Designing a minibinder against an OmdA domain protein

The target, an OmdA domain containing protein from Actinomycetes (possibly a single domain of it): MTGDDALLLPDAAAWRAWLAGHHDSARDVWLLIAKKNSGATTVTIDEALDEALCHGWIDSHRRKFDGDHYLQRYSPRARRSPWSSINVARAEALTAAGRMRPAGHAAIETAKATGRWPAQR

The starting binder, 76 residues long: MDHLIEEKDRELAANFIGLYTGYPSAKRVKASLIEKYGEENVMKVLDEILKKLRENALTLKEFKKMAKEIIEKYKQ

The two are predicted to dock like this:
């Protein structure tokens, strides 16, 4: 993948809209993410992870792009992917806020059913 | 107040233009464009780019093409 194929998303709403339309059909996507304190603006890394979790997606590989940005890959969670305690806490907060989408709920239920959801966070 | 687009929104659009112009900051991108094309035209360009970015998810390749076309429309 080249940087020219990465999505340029200005904010969380744009990323949410993309996920809503593509989460169940796309194999992955790379986002251009502004580095902290760069003065550049894109959807933030924290916003991107939260929306990905809402749709049953997760971050993975990261690559260099330039002095102000990096590329971050997102893809659907594999059925047996591990859940960190940090991501469990994020998912619980997103659920409590009413933000978790059906695909995100399904990923959580799969994690519970396969023993990948840590007991109590 | 139709013209009350927040400056941070225009800085967002200018940052994305910076990706193909090589300027490191939105302020420098904006100043360079204003010097070349005048403030009124630059504000229209930035507003149109912002609108397009919020309407469609674009790859960097698609953005560069779209931004170039919008800038050319307001040249002279």
């Amino acid at each position: 993948m080249t940087g020219d194929d990465a999505l340029l998303l200005p904010d969380a709403a744009a990323w949410r809209a993309w996920l809503a339309g593509h989460h169940d059909s796309a194999r992955d996507v790379w986002l251009l993410i502004a580095k902290k304190n760069s003065g550049a603006t894109t959807v933030t890394i924290d916003e991107a992870l939260d929306e990905a979790l809402c749709h049953g997606w997760i971050d993975s590989h990261r690559r260099k792009f330039d002095g102000d940005h990096y590329l971050q890959r997102y893809s659907p969670r594999a059925r047996r992917s591990p859940w960190s305690s940090i991501n469990v806490a994020r998912a619980e907060a997103l659920t409590a806020a009413g933000r978790m989408r059906p695909a995100g709920h399904a990923a959580i239920e799969t994690a519970k059913a396969t023993g990948r959801w840590p007991a109590q966070r | 107040m139709d013209h009350l687009i927040e400056e941070k929104d225009r800085e967002l659009a200018a940052n994305f233009i910076g990706l193909y112009t090589g300027y490191p900051s939105a302020k420098r991108v904006k100043a360079s464009l204003i010097e070349k094309y005048g403030e009124e035209n630059v504000m229209k360009v930035l507003d149109e780019i912002l609108k397009k970015l919020r309407e469609n998810a674009l790859t960097l390749k698609e953005f560069k093409k779209m931004a170039k076309e919008i800038i050319e429309k307001y040249k002279q």

The site centres on a target loop running from Ala6 to Pro10, with hydrophobic Leu8 in the middle. Around it the target presents acidic Asp4, Asp5, Asp66 and Asp68, nonpolar Trp18, Leu32 and Phe65, and polar Thr41, Thr42 and His69. The binder meets this surface mainly through helix 1, helix 4 and the loop leading into helix 4.

All structures and outcomes here are computed predictions, not laboratory measurements. Each round mutates the current lead, initially the starting binder, and is compared with it.

1. What does F16L/A57Y do? Result: Predicted binding is reduced. In binder helix 1, Phe16 lies against target Leu8, Pro10 and Thr42, whereas the smaller leucine reaches only Leu8. In the binder loop, Tyr57 keeps alanine's contact with target Trp18, adds Ala17 and His22, and hydrogen bonds to the target backbone. Losing the ring at position 16 may outweigh those gains, or the tyrosine may carry its own cost.

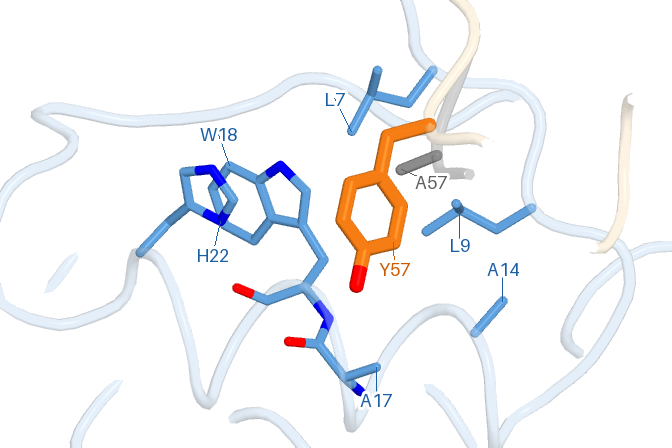
A57Y is shown with the old side chain in gray, the new one in orange and target residues, including Ala17, Trp18 and His22, in blue. Throughout, dashed lines are the polar contacts of just the one model drawn; the discussion ignores those that don't recur across predictions.

2. How does L19E/K64H fare? Result: The pair is expected to hurt binding. Binder Leu19 in helix 1 touches target Leu8 and His69, and binder Lys64 in helix 4 forms a salt bridge with target Asp4. Neither replacement holds a lasting contact. Glutamate may also be unwelcome near target Asp66 and Asp68, which share its charge.

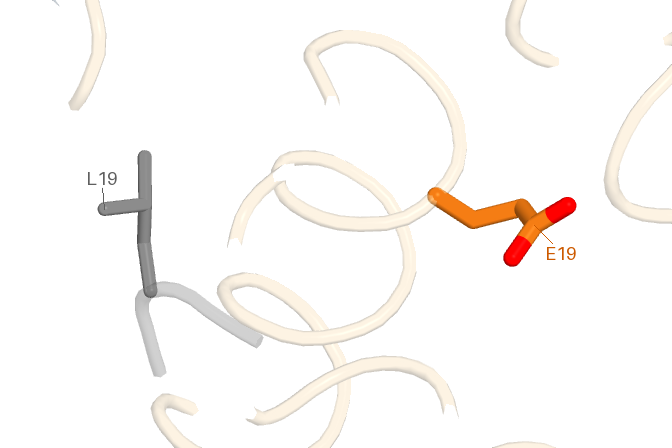
L19E is shown with the old binder laid onto the new pose and no target residue near enough to draw.

3. What follows from F16V/T59W? Result: This is a far poorer predicted binder. Beforehand, binder Phe16 meets target Leu8, Pro10 and Thr42, and binder loop residue Thr59 rests on target Asp5. The mutant cannot be placed reliably on the target, so its contacts offer no explanation. Valine is small and poorly suited to helices, and tryptophan is bulky, so either could be responsible.

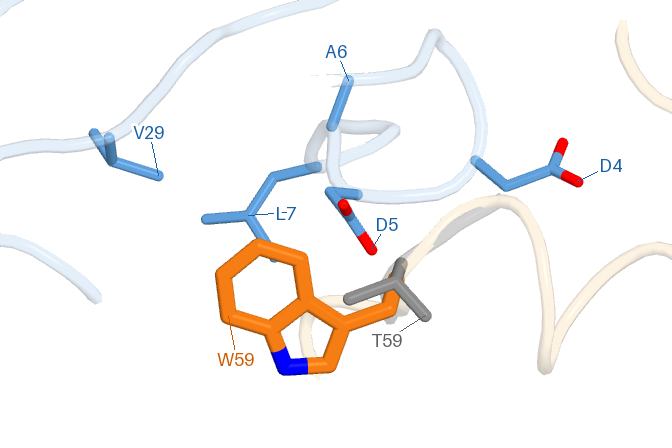
T59W is shown with target residues including Asp4, Asp5 and Leu7.

4. Does K61Y/F63L help or hurt? Result: It is expected to hurt greatly. In binder helix 4, Lys61 contacts target Asp4 and shares a backbone hydrogen bond with it, while binder Phe63 covers target Leu8. How the mutant would sit is uncertain. A smaller side chain against Leu8, or less positive charge beside Asp4, could plausibly cause the loss.

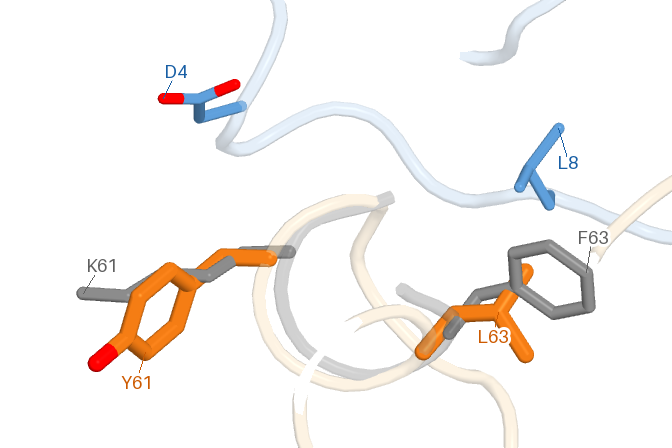
K61Y/F63L is shown with target Asp4 and Leu8.

5. What is the effect of T59S/K61S? Result: Predicted binding is essentially unchanged, and the starting binder remains the current lead. Binder Ser59 touches target Asp5 as threonine does. Binder Ser61 loses lysine's packing against target Asp4 but keeps the backbone hydrogen bond, which suggests that the main chain matters more here than a long side chain.

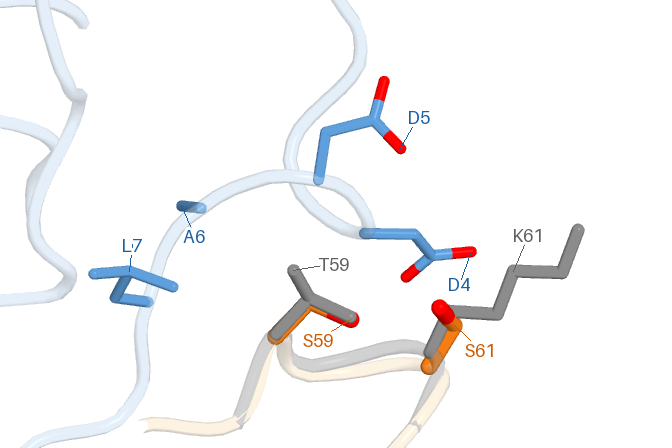
T59S/K61S is shown with target Asp4, Asp5, Ala6 and Leu7.

6. How does F16Y/Y20F compare? Result: Predicted binding is improved, and this design becomes the current lead. Binder Tyr16 keeps a ring against target Leu8 and Thr42, gives up Pro10, and gains a hydrogen bond to the backbone of target Thr41. Binder position 20, also in helix 1, has no stable contact before or after. Elsewhere, binder Leu60 gains target Leu8, while binder Leu19 and Lys64 lose target His69 and Asp4, respectively. The new hydroxyl at position 16 is a plausible source of the gain, although neither mutation is tested alone.

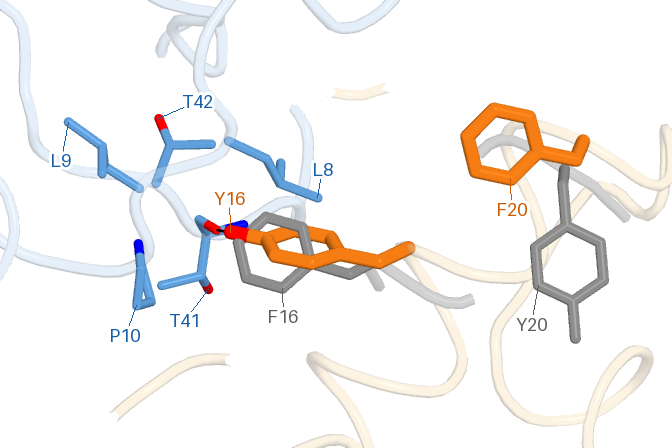
F16Y/Y20F is shown with target residues including Leu8, Thr41 and Thr42.

7. What happens with Y16M/L60F? Result: The mutations are expected to reduce affinity. Binder Met16 touches target Leu8 and Pro10 but lacks tyrosine's bond to Thr41. In binder helix 4, Phe60 still meets target Asp4 and Phe65 and bonds to Ala6, but loses leucine's contact with Leu8 and its backbone bond to Asp4. Either lost hydrogen bond may contribute.

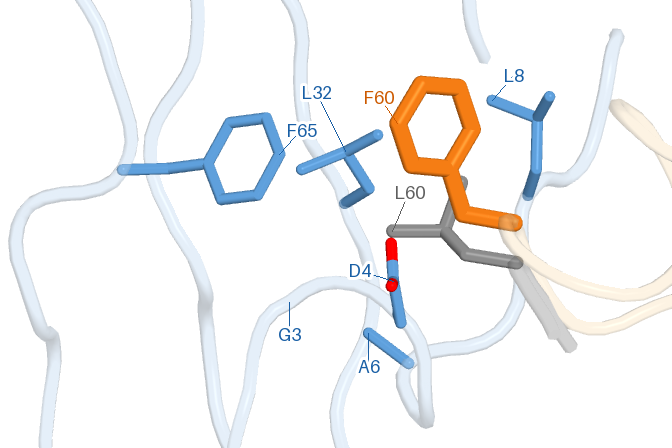
L60F is shown with target residues including Asp4, Ala6, Leu8 and Phe65.

8. How does Y16H/A57W perform? Result: Predicted binding is sharply reduced. Binder His16 retains target Leu8 and the bond to Thr41, trading Thr42 for Pro10. Binder Trp57 extends beyond target Trp18 to Ala17 and His22 and bonds to the Ala14 backbone, while binder Leu60 loses target Leu8. The contacts do not account for so large a drop.

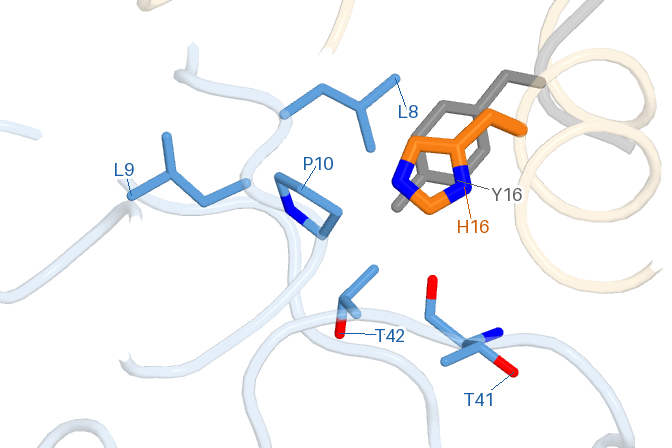
Y16H is shown with target residues including Leu8, Pro10 and Thr41.

9. What does L60K/K61Y do? Result: A large reduction in affinity is expected. In the current lead, binder Leu60 and Lys61 bond to the target backbone, and Leu60 nestles against target Asp4, Leu8 and Phe65. No dependable arrangement emerges for the mutant. A charge may be costly in leucine's largely nonpolar niche, but K61Y also appears in the large loss of round 4.

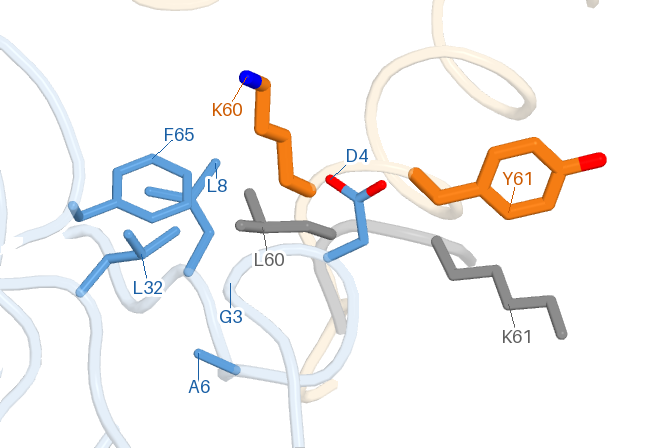
L60K/K61Y is shown with target residues including Asp4, Leu8 and Phe65.

10. Does L53F/A57G help or hurt? Result: It gives a much poorer predicted binder. In binder helix 3, Leu53 only grazes target Leu8, whereas phenylalanine lies across Leu8, Leu9 and Pro10. Binder Gly57 gives up alanine's contact with target Trp18, and binder Tyr16 picks up target His69. The larger ring may shift the fit, or glycine may loosen the loop.

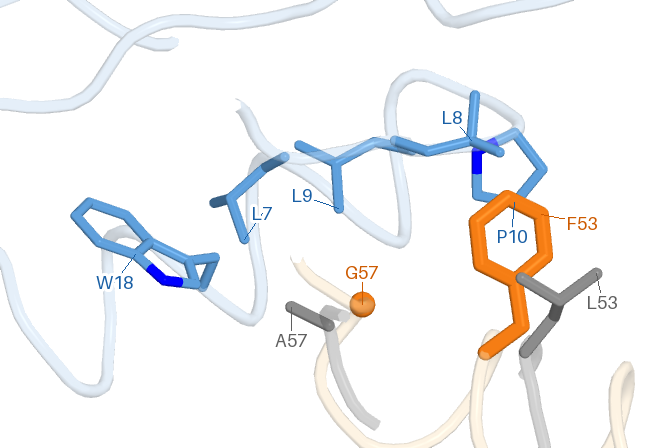
L53F/A57G is shown with target residues including Leu8, Leu9, Pro10 and Trp18.

11. What comes of Y16N/L58Y? Result: Predicted binding is reduced. Binder Asn16 keeps target Leu8 but loses Thr42 and the bond to Thr41. In the binder loop, Tyr58 makes the same backbone hydrogen bond to target Leu8 as leucine does, so the shortened side chain at position 16 seems the likelier cause.

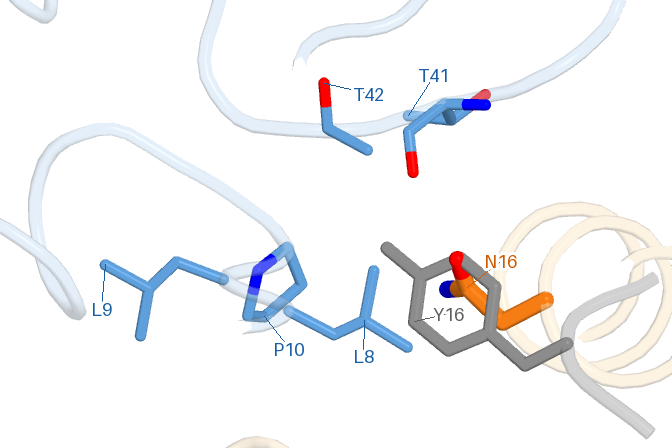
Y16N is shown with target residues including Leu8, Thr41 and Thr42.

12. How does Y16F/L19Y fare? Result: The pair is expected to hurt binding severely. Binder Phe16 holds none of tyrosine's contacts with target Leu8, Thr41 and Thr42. Binder Leu19 brushes target Leu32, Phe65, Asp66 and His69, and its replacement finds no regular partner. Since Phe16 does engage the target in the starting binder, bulky Tyr19 may be disturbing how helix 1 sits.

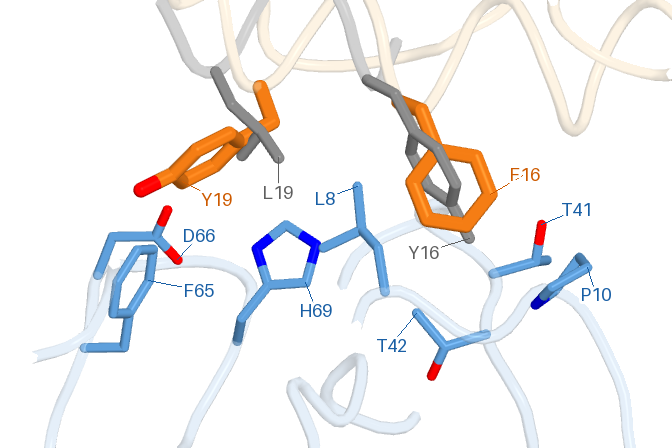
Y16F/L19Y is shown with target residues including Leu8, Thr41, Asp66 and His69.

13. What is the effect of K30L/K61S? Result: This is a poorer predicted binder. Position 30 in binder helix 2 has no persistent target contact as either residue. Binder Ser61 preserves both the packing and the backbone bond with target Asp4, though binder Leu60 loses target Leu8. These contacts explain little. K61S is tolerated in round 5, which hints at an indirect cost of K30L, but that round starts from a different lead.

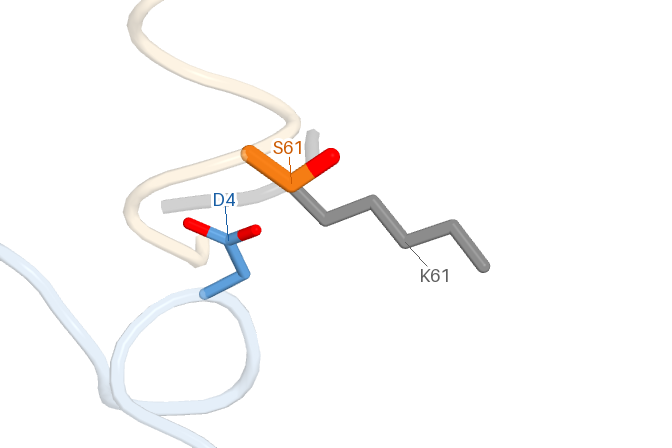
K61S is shown with target Asp4.

14. What happens with Y16M/L58F? Result: The mutations are expected to reduce affinity. Binder Met16 again touches target Leu8 and Pro10 while losing Thr42 and the bond to Thr41. Binder Phe58 maintains leucine's backbone bond to target Leu8. Together with round 7, this suggests that a flexible hydrophobic chain is a poor substitute for tyrosine.

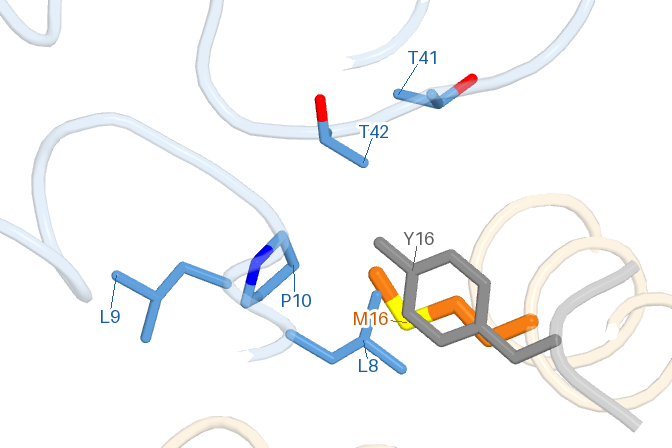
Y16M is shown with target residues including Leu8, Pro10 and Thr41.

15. What follows from L19K/L58F? Result: The pair is expected to enhance affinity and is carried into the current lead. Where binder Leu19 makes only glancing contact, Lys19 forms salt bridges with target Asp66 and Asp68 and lies against His69. Binder Phe20 now settles onto target Leu8, Leu32 and His69, although binder Leu60 loses Leu8. Binder Phe58 keeps the backbone bond to target Leu8. Matching a positive charge to the acidic patch probably drives the gain, though L58F may contribute.

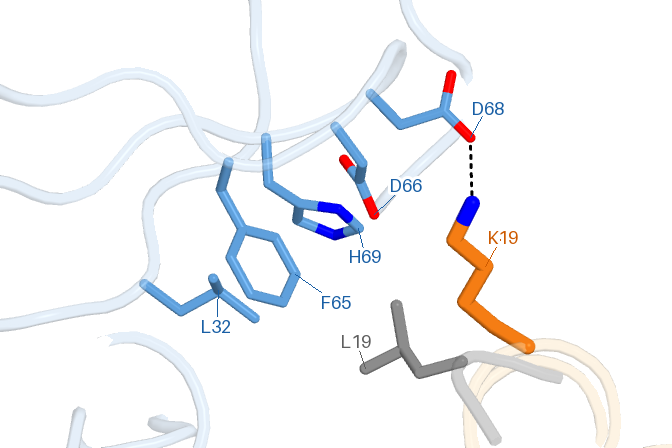
L19K is shown with target Leu32, Phe65, Asp66, Asp68 and His69.

16. How does K19T/F58I compare? Result: Predicted binding is greatly reduced. Short, uncharged Thr19 in the binder loses the salt bridges to target Asp66 and Asp68 and scarcely reaches His69. Binder Ile58 retains the backbone bond to target Leu8, so the missing lysine is the more likely explanation.

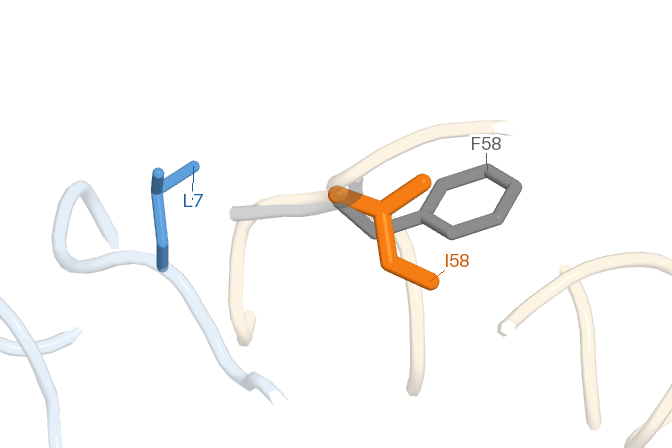
F58I is shown with target Leu7.

The best design overall comes from round 15 and carries F16Y/L19K/Y20F/L58F. It is a far better predicted binder than the start, and its interface is modelled with confidence.

Its sequence: MDHLIEEKDRELAANYIGKFTGYPSAKRVKASLIEKYGEENVMKVLDEILKKLRENAFTLKEFKKMAKEIIEKYKQ

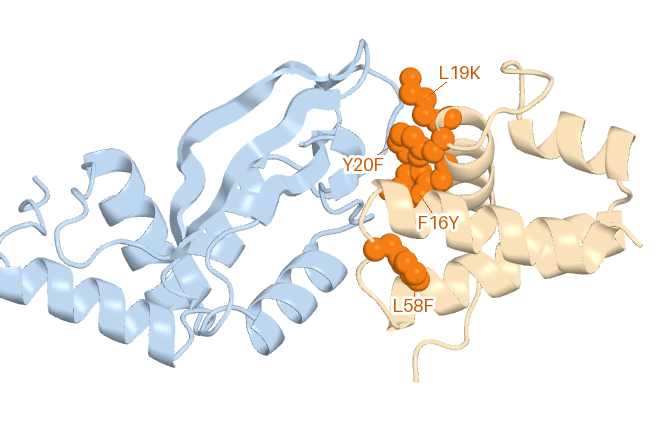
The final complex is shown with the target in pale blue, the binder in pale orange and the side chains that differ from the start as orange spheres.

What does this target want from a binder? The predictions favor nonpolar cover over target Leu8, bordered by well-matched polar contacts. In binder helix 1, that means tyrosine at 16, offering a ring to target Leu8 and a hydrogen bond to the Thr41 backbone, and a long, positive lysine at 19 facing target Asp66 and Asp68. Binder Phe20 and Phe63 add to the cover over Leu8, and binder Leu12 rests against target Pro10 and Thr41.

Binder positions 58, 60 and 61 bond through their main chain to the backbone of target Leu8, Ala6 and Asp4. Around these bonds, the favored binder keeps a small alanine at 57 beside target Trp18 and leucine at 60 against target Phe65, while serine appears tolerable at 59 and 61. Binder Lys64 pairs with target Asp4 in the final design, though that salt bridge does not track the outcomes.

The predictions discourage smaller or nonaromatic residues at binder position 16, acidic, short or aromatic ones at 19, large rings or glycine at 57, and lysine or phenylalanine at 60. Designs carrying L53F, T59W, K61Y or F63L are also much poorer predicted binders. Because every round pairs two mutations, each preference at a single position remains an inference.